# Building a minibinder around a phenylalanine

A phenylalanine sits on a helix of the C-phycocyanin linker protein from Cyanophyceae, offering a greasy ring on a surface rich in acidic side chains. This protein is our target, and we approach it with a 65-residue minibinder. All structures and outcomes here are computed predictions rather than laboratory measurements.

Target sequence: MVGLAEASRLGIRAFEESERVELRPNFTESDVQAVILTAYRQVMGNEHLMQRERLTSAESLLRQGEITVRDFVRALAVSELYRKKFFYGNSQVRFIELNYKHLLGRAPYDESEIAFHVDLYNEEGYEAEINSYLDSPEYLESFGENVVPYYRGFATQRGQWTVGFNRM

Starting binder: MARRRWANMTREERREFMIRPLRRVIERIEKGGGFENEEDRRAYLEFLRRMLEDYERALRRERRR

A model of the two together, with the target as the first chain:
Amino acid sequence: MVGLAEASRLGIRAFEESERVELRPNFTESDVQAVILTAYRQVMGNEHLMQRERLTSAESLLRQGEITVRDFVRALAVSELYRKKFFYGNSQVRFIELNYKHLLGRAPYDESEIAFHVDLYNEEGYEAEINSYLDSPEYLESFGENVVPYYRGFATQRGQWTVGFNRM
Amino acid sequence: MARRRWANMTREERREFMIRPLRRVIERIEKGGGFENEEDRRAYLEFLRRMLEDYERALRRERRR
Repeated sequence: MVGLAEASRLGIRAFEESERVELRPNFTESDVQAVILTAYRQVMGNEHLMQRERLTSAESLLRQGEITVRDFVRALAVSELYRKKFFYGNSQVRFIELNYKHLLGRAPYDESEIAFHVDLYNEEGYEAEINSYLDSPEYLESFGENVVPYYRGFATQRGQWTVGFNRM
Repeated sequence: MARRRWANMTREERREFMIRPLRRVIERIEKGGGFENEEDRRAYLEFLRRMLEDYERALRRERRR
């Protein structure tokens, strides 16, 4: 597969709709393997994980059709590996930026989005923060249940506007 | 303490789970604090209320299915 780690973090070129990585009904093992590897690359930034780093139980459930790709992505994002890579060593704002990129395929549009996720994390904690991306209407409109998240480049970039507010 | 796994939740249940925290954030901001001026607080509240409306609309559609 071209599009290795040399591509920017979310900077695999935007997929054509016909080239989206999706888990369809009656998928083969080859299909689910492509989904798993793509999800690791998108969410963890590296598809070449050590065996002990893999979420083998979640992978099994996906292979059996017991969970969706969105459920698999959730499992990745709430995992200790994701916390180690992106949460423990980063500012809260940087973590939010990474969550947008990994889970919604875009950067935050403005400070209100960042402020909301700061407030949400402070009120409800880590899992609520992760779930706010995956359970958002935007996620479902963009990826549904079974498309692996991807960089949404020009399709997600509207005219930027800045909401200026000051917090004490 | 909740022992429910996300894999066992329906889409409707997951949206409901998110609505509660969002309402709590709105309630806290309605009570004030953390803003230099009312215009900024009001703008943020309008953003939050629009977000809540989007979630509630999505939940109503799922329930009518």

That ring is target F116. At the start, the binder meets it with L22 from helix 1 and with Y44, L48 and M51 from helix 2. Each candidate is compared with the template, meaning the best design so far.

## The contact faces of the two helices

Problem: Imagine a candidate that differs from the template only by R20Q and Y44H. How would its affinity compare?

Solution: Predicted affinity is lower, so the template stays. Binder R20 has no lasting contact, whereas Y44 lies against target S112, A115 and F116 and hydrogen-bonds to D119. The candidate cannot be placed reliably. Histidine may be too short to replace tyrosine, though the paired mutations leave the cause uncertain.

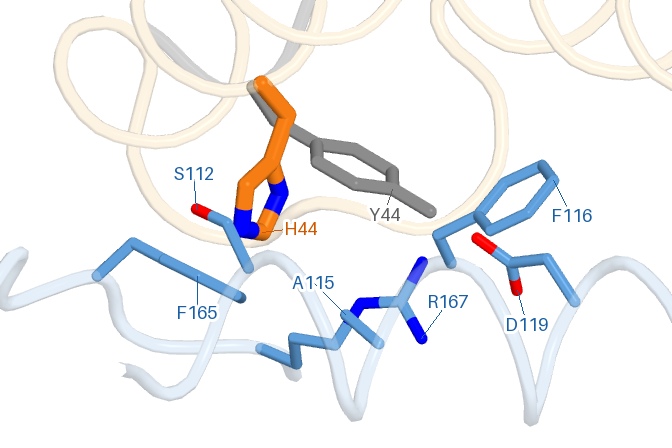
Y44H laid onto the template's pose near target S112, A115, F116 and D119, with the old side chain gray, the new one orange and target residues blue. Only one of the repeated predictions is pictured each time, with dashes for its possible hydrogen bonds; the text counts only contacts that most of the models share.

Problem: How does the R11I candidate bind compared with the template?

Solution: It is predicted to bind about as well, and is not adopted. On helix 1, R11 forms a salt bridge with target E145 but sits near the positive R70. Isoleucine only grazes both, so losing an attraction and a repulsion together may even out.

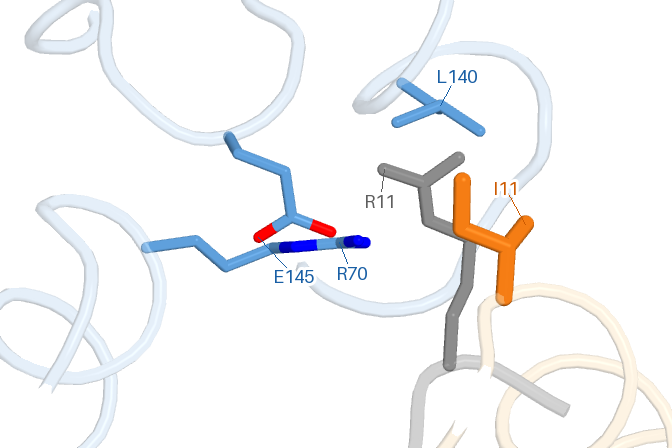
R11I beside target R70, L140 and E145.

Problem: How do R14H and L22Y alter the way the binder recognises the target?

Solution: Predicted recognition worsens, and both are dropped. On the template's helix 1, R14 pairs with target D71 and L22 touches F116. The candidate has no dependable pose. A lost salt bridge or crowding by the larger tyrosine could each be responsible.

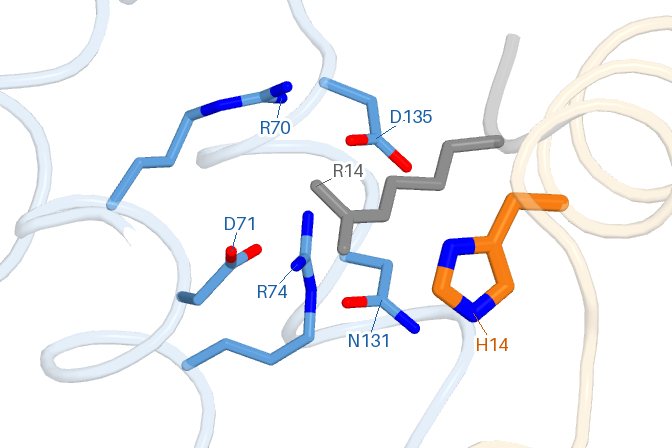
R14H among target R70, D71, R74, N131 and D135.

Problem: If Y44T is the only mutation, how does affinity compare?

Solution: Computed affinity falls, with no convincing placement on the target, so Y44 stays. Threonine keeps a hydroxyl, but probably can neither carry it out to target D119 nor cover S112, A115 and F116 as the ring does.

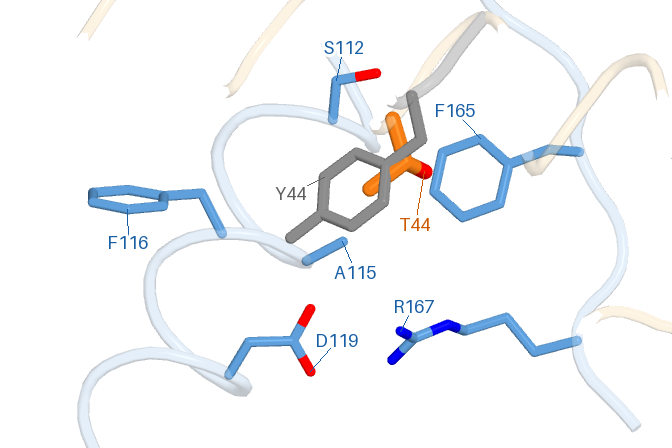
Y44T overlaid on the template's pose, facing target S112, A115, F116 and D119.

Problem: How tightly does a candidate with F47K and L48F bind?

Solution: It is expected to bind more weakly and is set aside. On helix 2, F47 rests against target S112 and E113, and L48 against F116. Lysine might seem a partner for E113, but no trustworthy pose emerges. Removing one ring or squeezing in another could explain the loss.

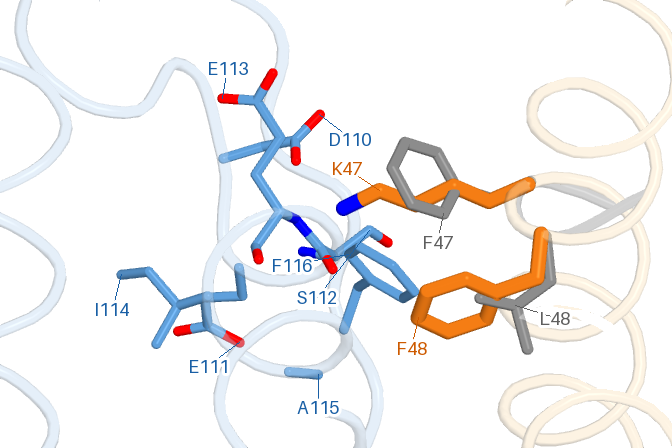
F47K and L48F laid onto the template's pose along target D110 to F116.

## The target helix from F116 to E124

Problem: What does P21I do to recognition?

Solution: Modelled recognition improves, and this becomes the template. Isoleucine touches target L120 and E124, as proline does. Elsewhere, binder W6, F17 and M18 gain contacts with target A128, E124 and F116 respectively, while binder R14 loses its bridge to D71. Proline lacks the backbone hydrogen that helices use for bonding, so replacing it plausibly lets helix 1 settle better.

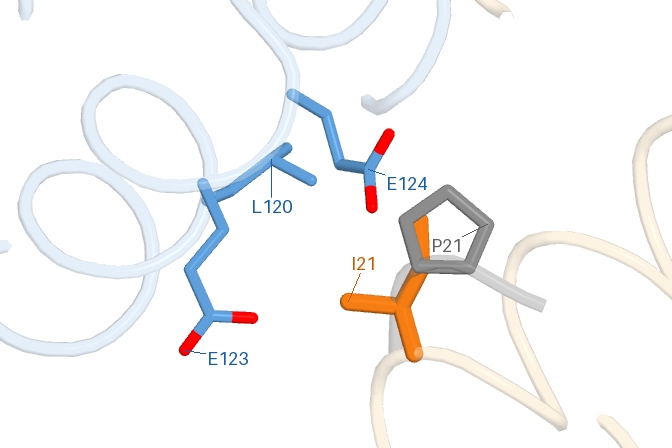
P21I next to target L120, E123 and E124.

Problem: Suppose the template now takes V25F. What happens to affinity?

Solution: Predicted affinity is much higher, and F25 is carried forward. Valine, on helix 1, scarcely reaches target D119 and E123, while phenylalanine spreads across F116, D119, L120 and E123. Filling this space apparently outweighs the contacts that binder R14 and M18 lose with target R74 and F116.

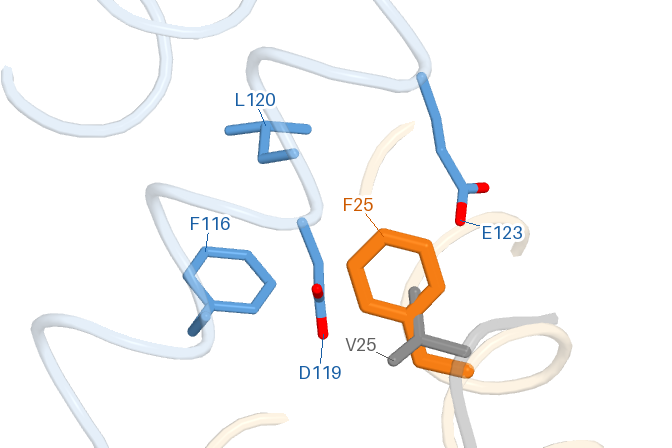
V25F with target F116, D119, L120 and E123.

Problem: How does the L48I candidate bind relative to the template?

Solution: It is predicted to bind more weakly, so L48 remains. Both isomers touch target F116, and binder Y55 even gains a contact with target D135. The contacts do not explain the loss, although isoleucine's branching near the backbone may suit helix 2 less well.

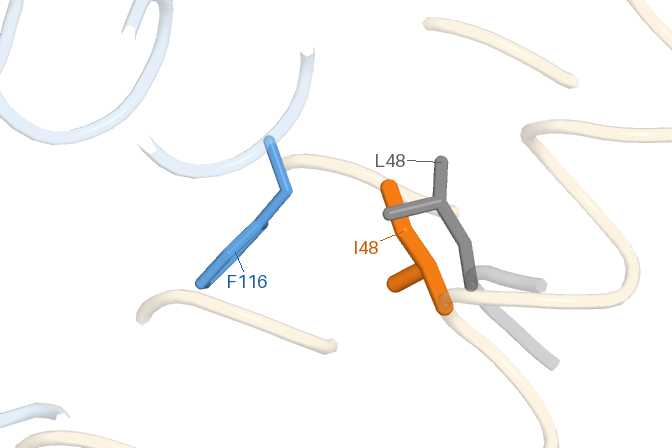
L48I beside target F116.

Problem: How does R24E change recognition?

Solution: Computed recognition worsens sharply, and R24 is kept. From helix 1, the arginine forms salt bridges with target E123 and E124. Glutamate puts a negative charge opposite those acids, and repulsion probably explains why no credible bound arrangement appears.

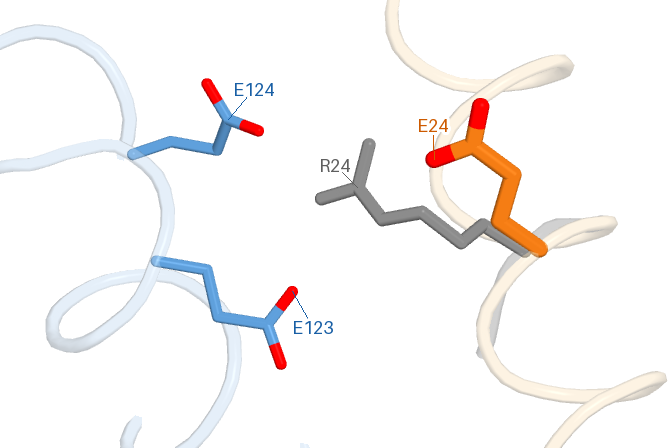
R24E superimposed on the template's pose, opposite target E123 and E124.

## The far end of helix 2 and its neighbours

Problem: Picture the template with M51L alone. How would affinity compare?

Solution: Predicted affinity is comparable, and the template stands. Leucine preserves methionine's contact with target F116, which binder M18 also regains. Either hydrophobic side chain seems adequate here.

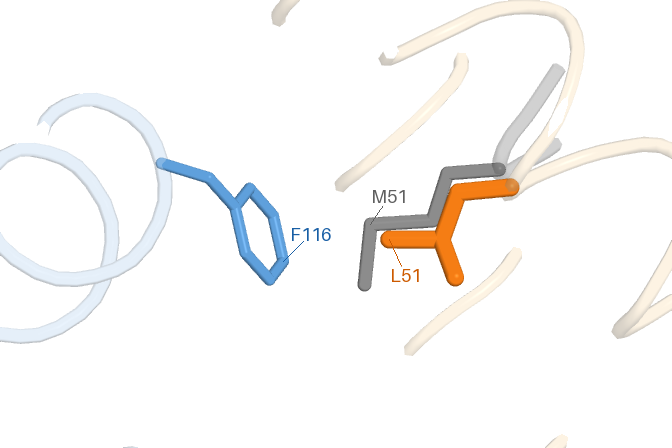
M51L near target F116.

Problem: How well does the Y55M candidate bind?

Solution: It is expected to bind much as the template does, and is not retained. Tyrosine hydrogen-bonds to the backbone of target S132 and leans on S136 and P137. Methionine keeps only the P137 contact, suggesting that the hydrogen bond adds little.

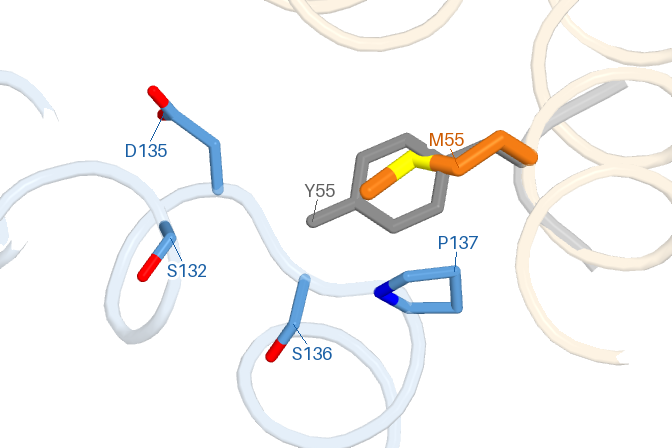
Y55M with target S132, D135, S136 and P137.

Problem: How do F17K and M51V affect recognition?

Solution: Modelled recognition is essentially unchanged, so neither is adopted. Position 17 on helix 1 only skims target E124 with either side chain. Binder V51 loses steady contact with target F116, while Y55 picks up target D135. Position 51's contact therefore looks dispensable, unless the other changes compensate.

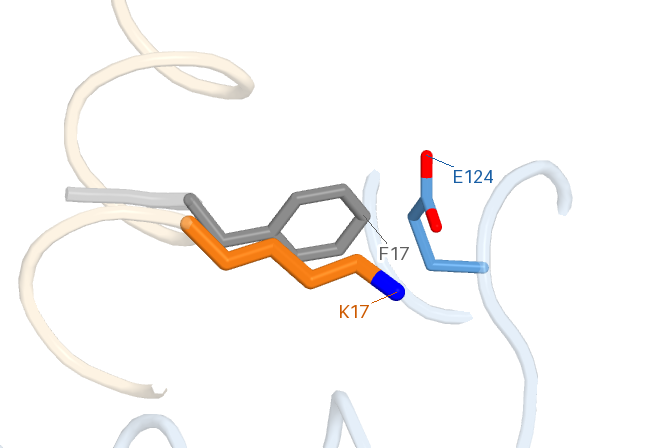
F17K beside target E124.

Problem: With L22W and Y55F together, where does affinity land?

Solution: Predicted affinity is far lower, and the pair is discarded. The binder takes a different pose: W22 meets target S136 and P137 instead of F116, while F55 leaves those residues and just brushes D135. Since methionine is tolerated at 55, tryptophan's bulk is the likelier cause, though neither mutation is tested alone.

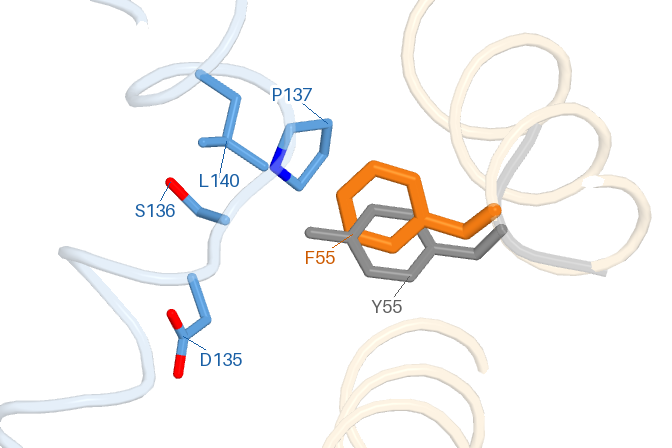
Y55F near target D135, S136, P137 and L140, with the template laid onto the new pose.

## Along the sides of helix 2

Problem: How does the E46A candidate compare in binding?

Solution: Computed binding is about the same, and E46 stays. Neither glutamate nor alanine engages the target consistently, so this charge probably matters little to the interface.

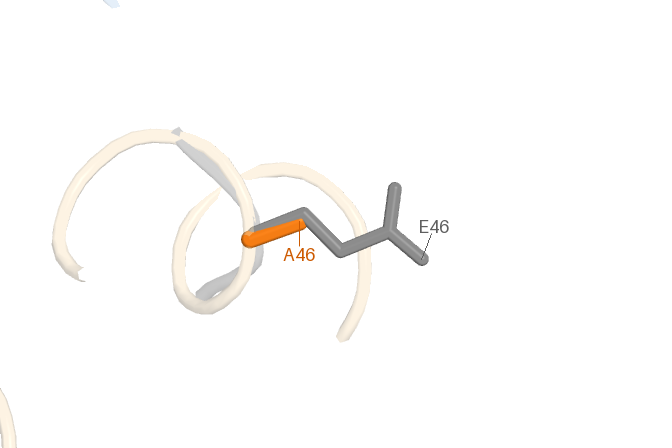
E46A, with no target residue near enough to draw.

Problem: What do A43K and D54N do to recognition?

Solution: Predicted recognition holds steady, as does the template. Before and after, binder position 43 lightly touches target S112, and 54 does likewise with P137. Binder M18 regains target F116, but making these fringe positions more positive brings no apparent benefit.

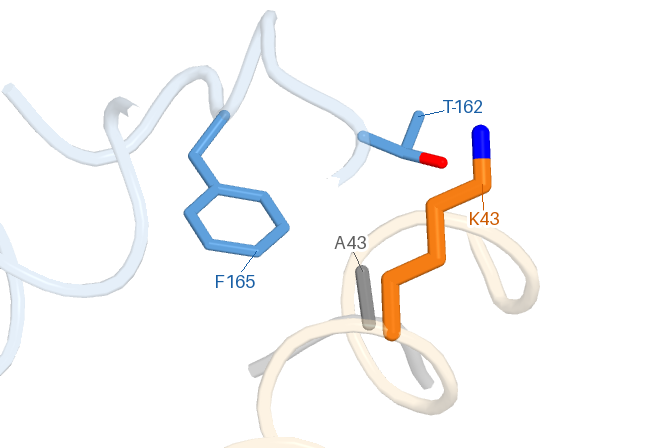
A43K with target T162 and F165.

## The aromatic centre and its flanks

Problem: Imagine adding F25W and M51K. How would affinity compare?

Solution: Modelled affinity drops steeply, so both are rejected. The pose shifts, and W25 keeps target F116 but loses D119, L120 and E123. K51 finds no steady partner, and binder M18 and Y55 lose their links to target S132. An oversized ring, a charge beside the hydrophobic cluster, or both may be to blame.

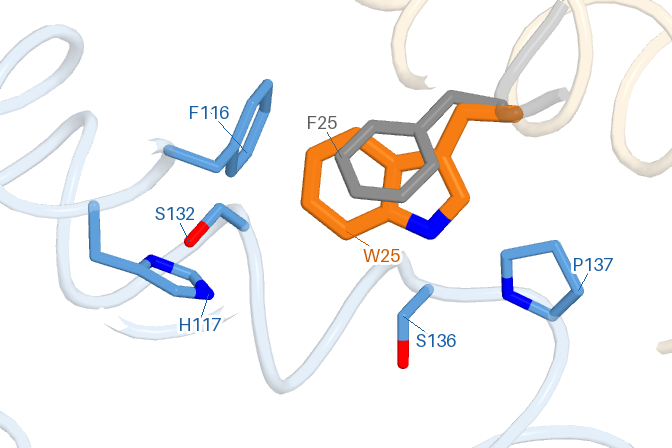
F25W with target F116, H117, S132, S136 and P137, the template overlaid on the new pose.

Problem: How does a candidate carrying R14E and Y44L bind?

Solution: It is predicted to bind far more weakly, has no reliable pose, and is dropped. Binder R14 now forms a salt bridge with target D135, which glutamate could repel. Leucine at 44 lacks both the ring and the hydroxyl that bonds to target D119. Either mutation could contribute.

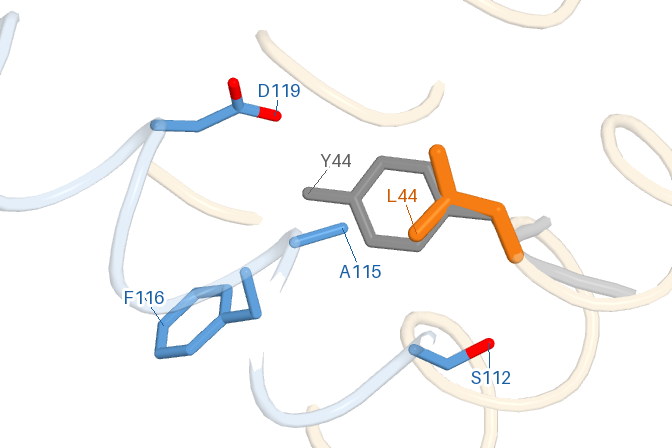
Y44L placed on the template's pose by target S112, A115, F116 and D119.

Problem: How do R15F and F47L alter recognition?

Solution: Predicted recognition improves, and both join the template. On helix 1, R15 hydrogen-bonds to the backbone of target D135 but lies near the positive R70. F15 instead nestles against target L140, which binder R11 now touches too. L47 keeps target S112 and E113 while giving up F116.

Meanwhile, binder M18 regains F116, Y44 adds a backbone hydrogen bond with target S112, and Y55 loses its bond to S132. Less repulsion, more hydrophobic burial or an easier fit for helix 2 may help, but neither mutation can take the credit alone.

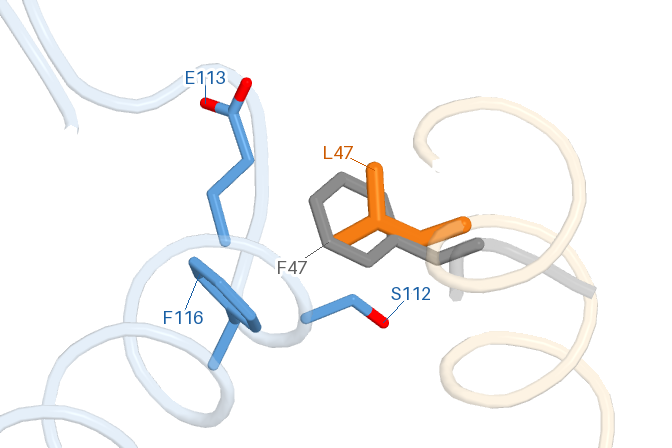
F47L against target S112, E113 and F116.

## The whole interface

The best design carries R15F, P21I, V25F and F47L. It is predicted to bind far better than the starting binder, with a confidently modelled interface.

Final binder: MARRRWANMTREERFEFMIRILRRFIERIEKGGGFENEEDRRAYLELLRRMLEDYERALRRERRR

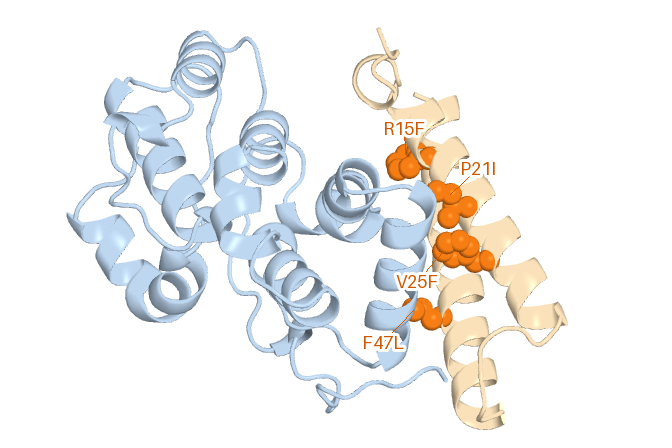
The final complex, with the target pale blue, the binder pale orange and the side chains changed by R15F, P21I, V25F and F47L as orange spheres.

What does this target want? The predictions favor a fitted hydrophobic cluster around its F116 and L120, supplied by binder M18, I21, L22, F25, Y44 and L48. The clearest preferences are isoleucine over proline at 21, phenylalanine over valine at 25, and leucine over isoleucine at 48. At 44 they favor tyrosine, which offers both a ring and a hydrogen bond to target D119.

Beside that cluster, they favor positive charge facing target D119, E123 and E124. Binder R24 and R28 provide it, though only R24 is tested. F15 near target L140 and L47 near S112 are supported as a pair, while binder positions 11, 17, 43, 46, 51, 54 and 55 each tolerate some change.

The predictions argue against an acid at binder position 24 and against shortening Y44. Less certainly, because the evidence comes from paired mutations, they also discourage aromatics at 22 or 48, tryptophan at 25, lysine at 47 or 51, and replacing R14.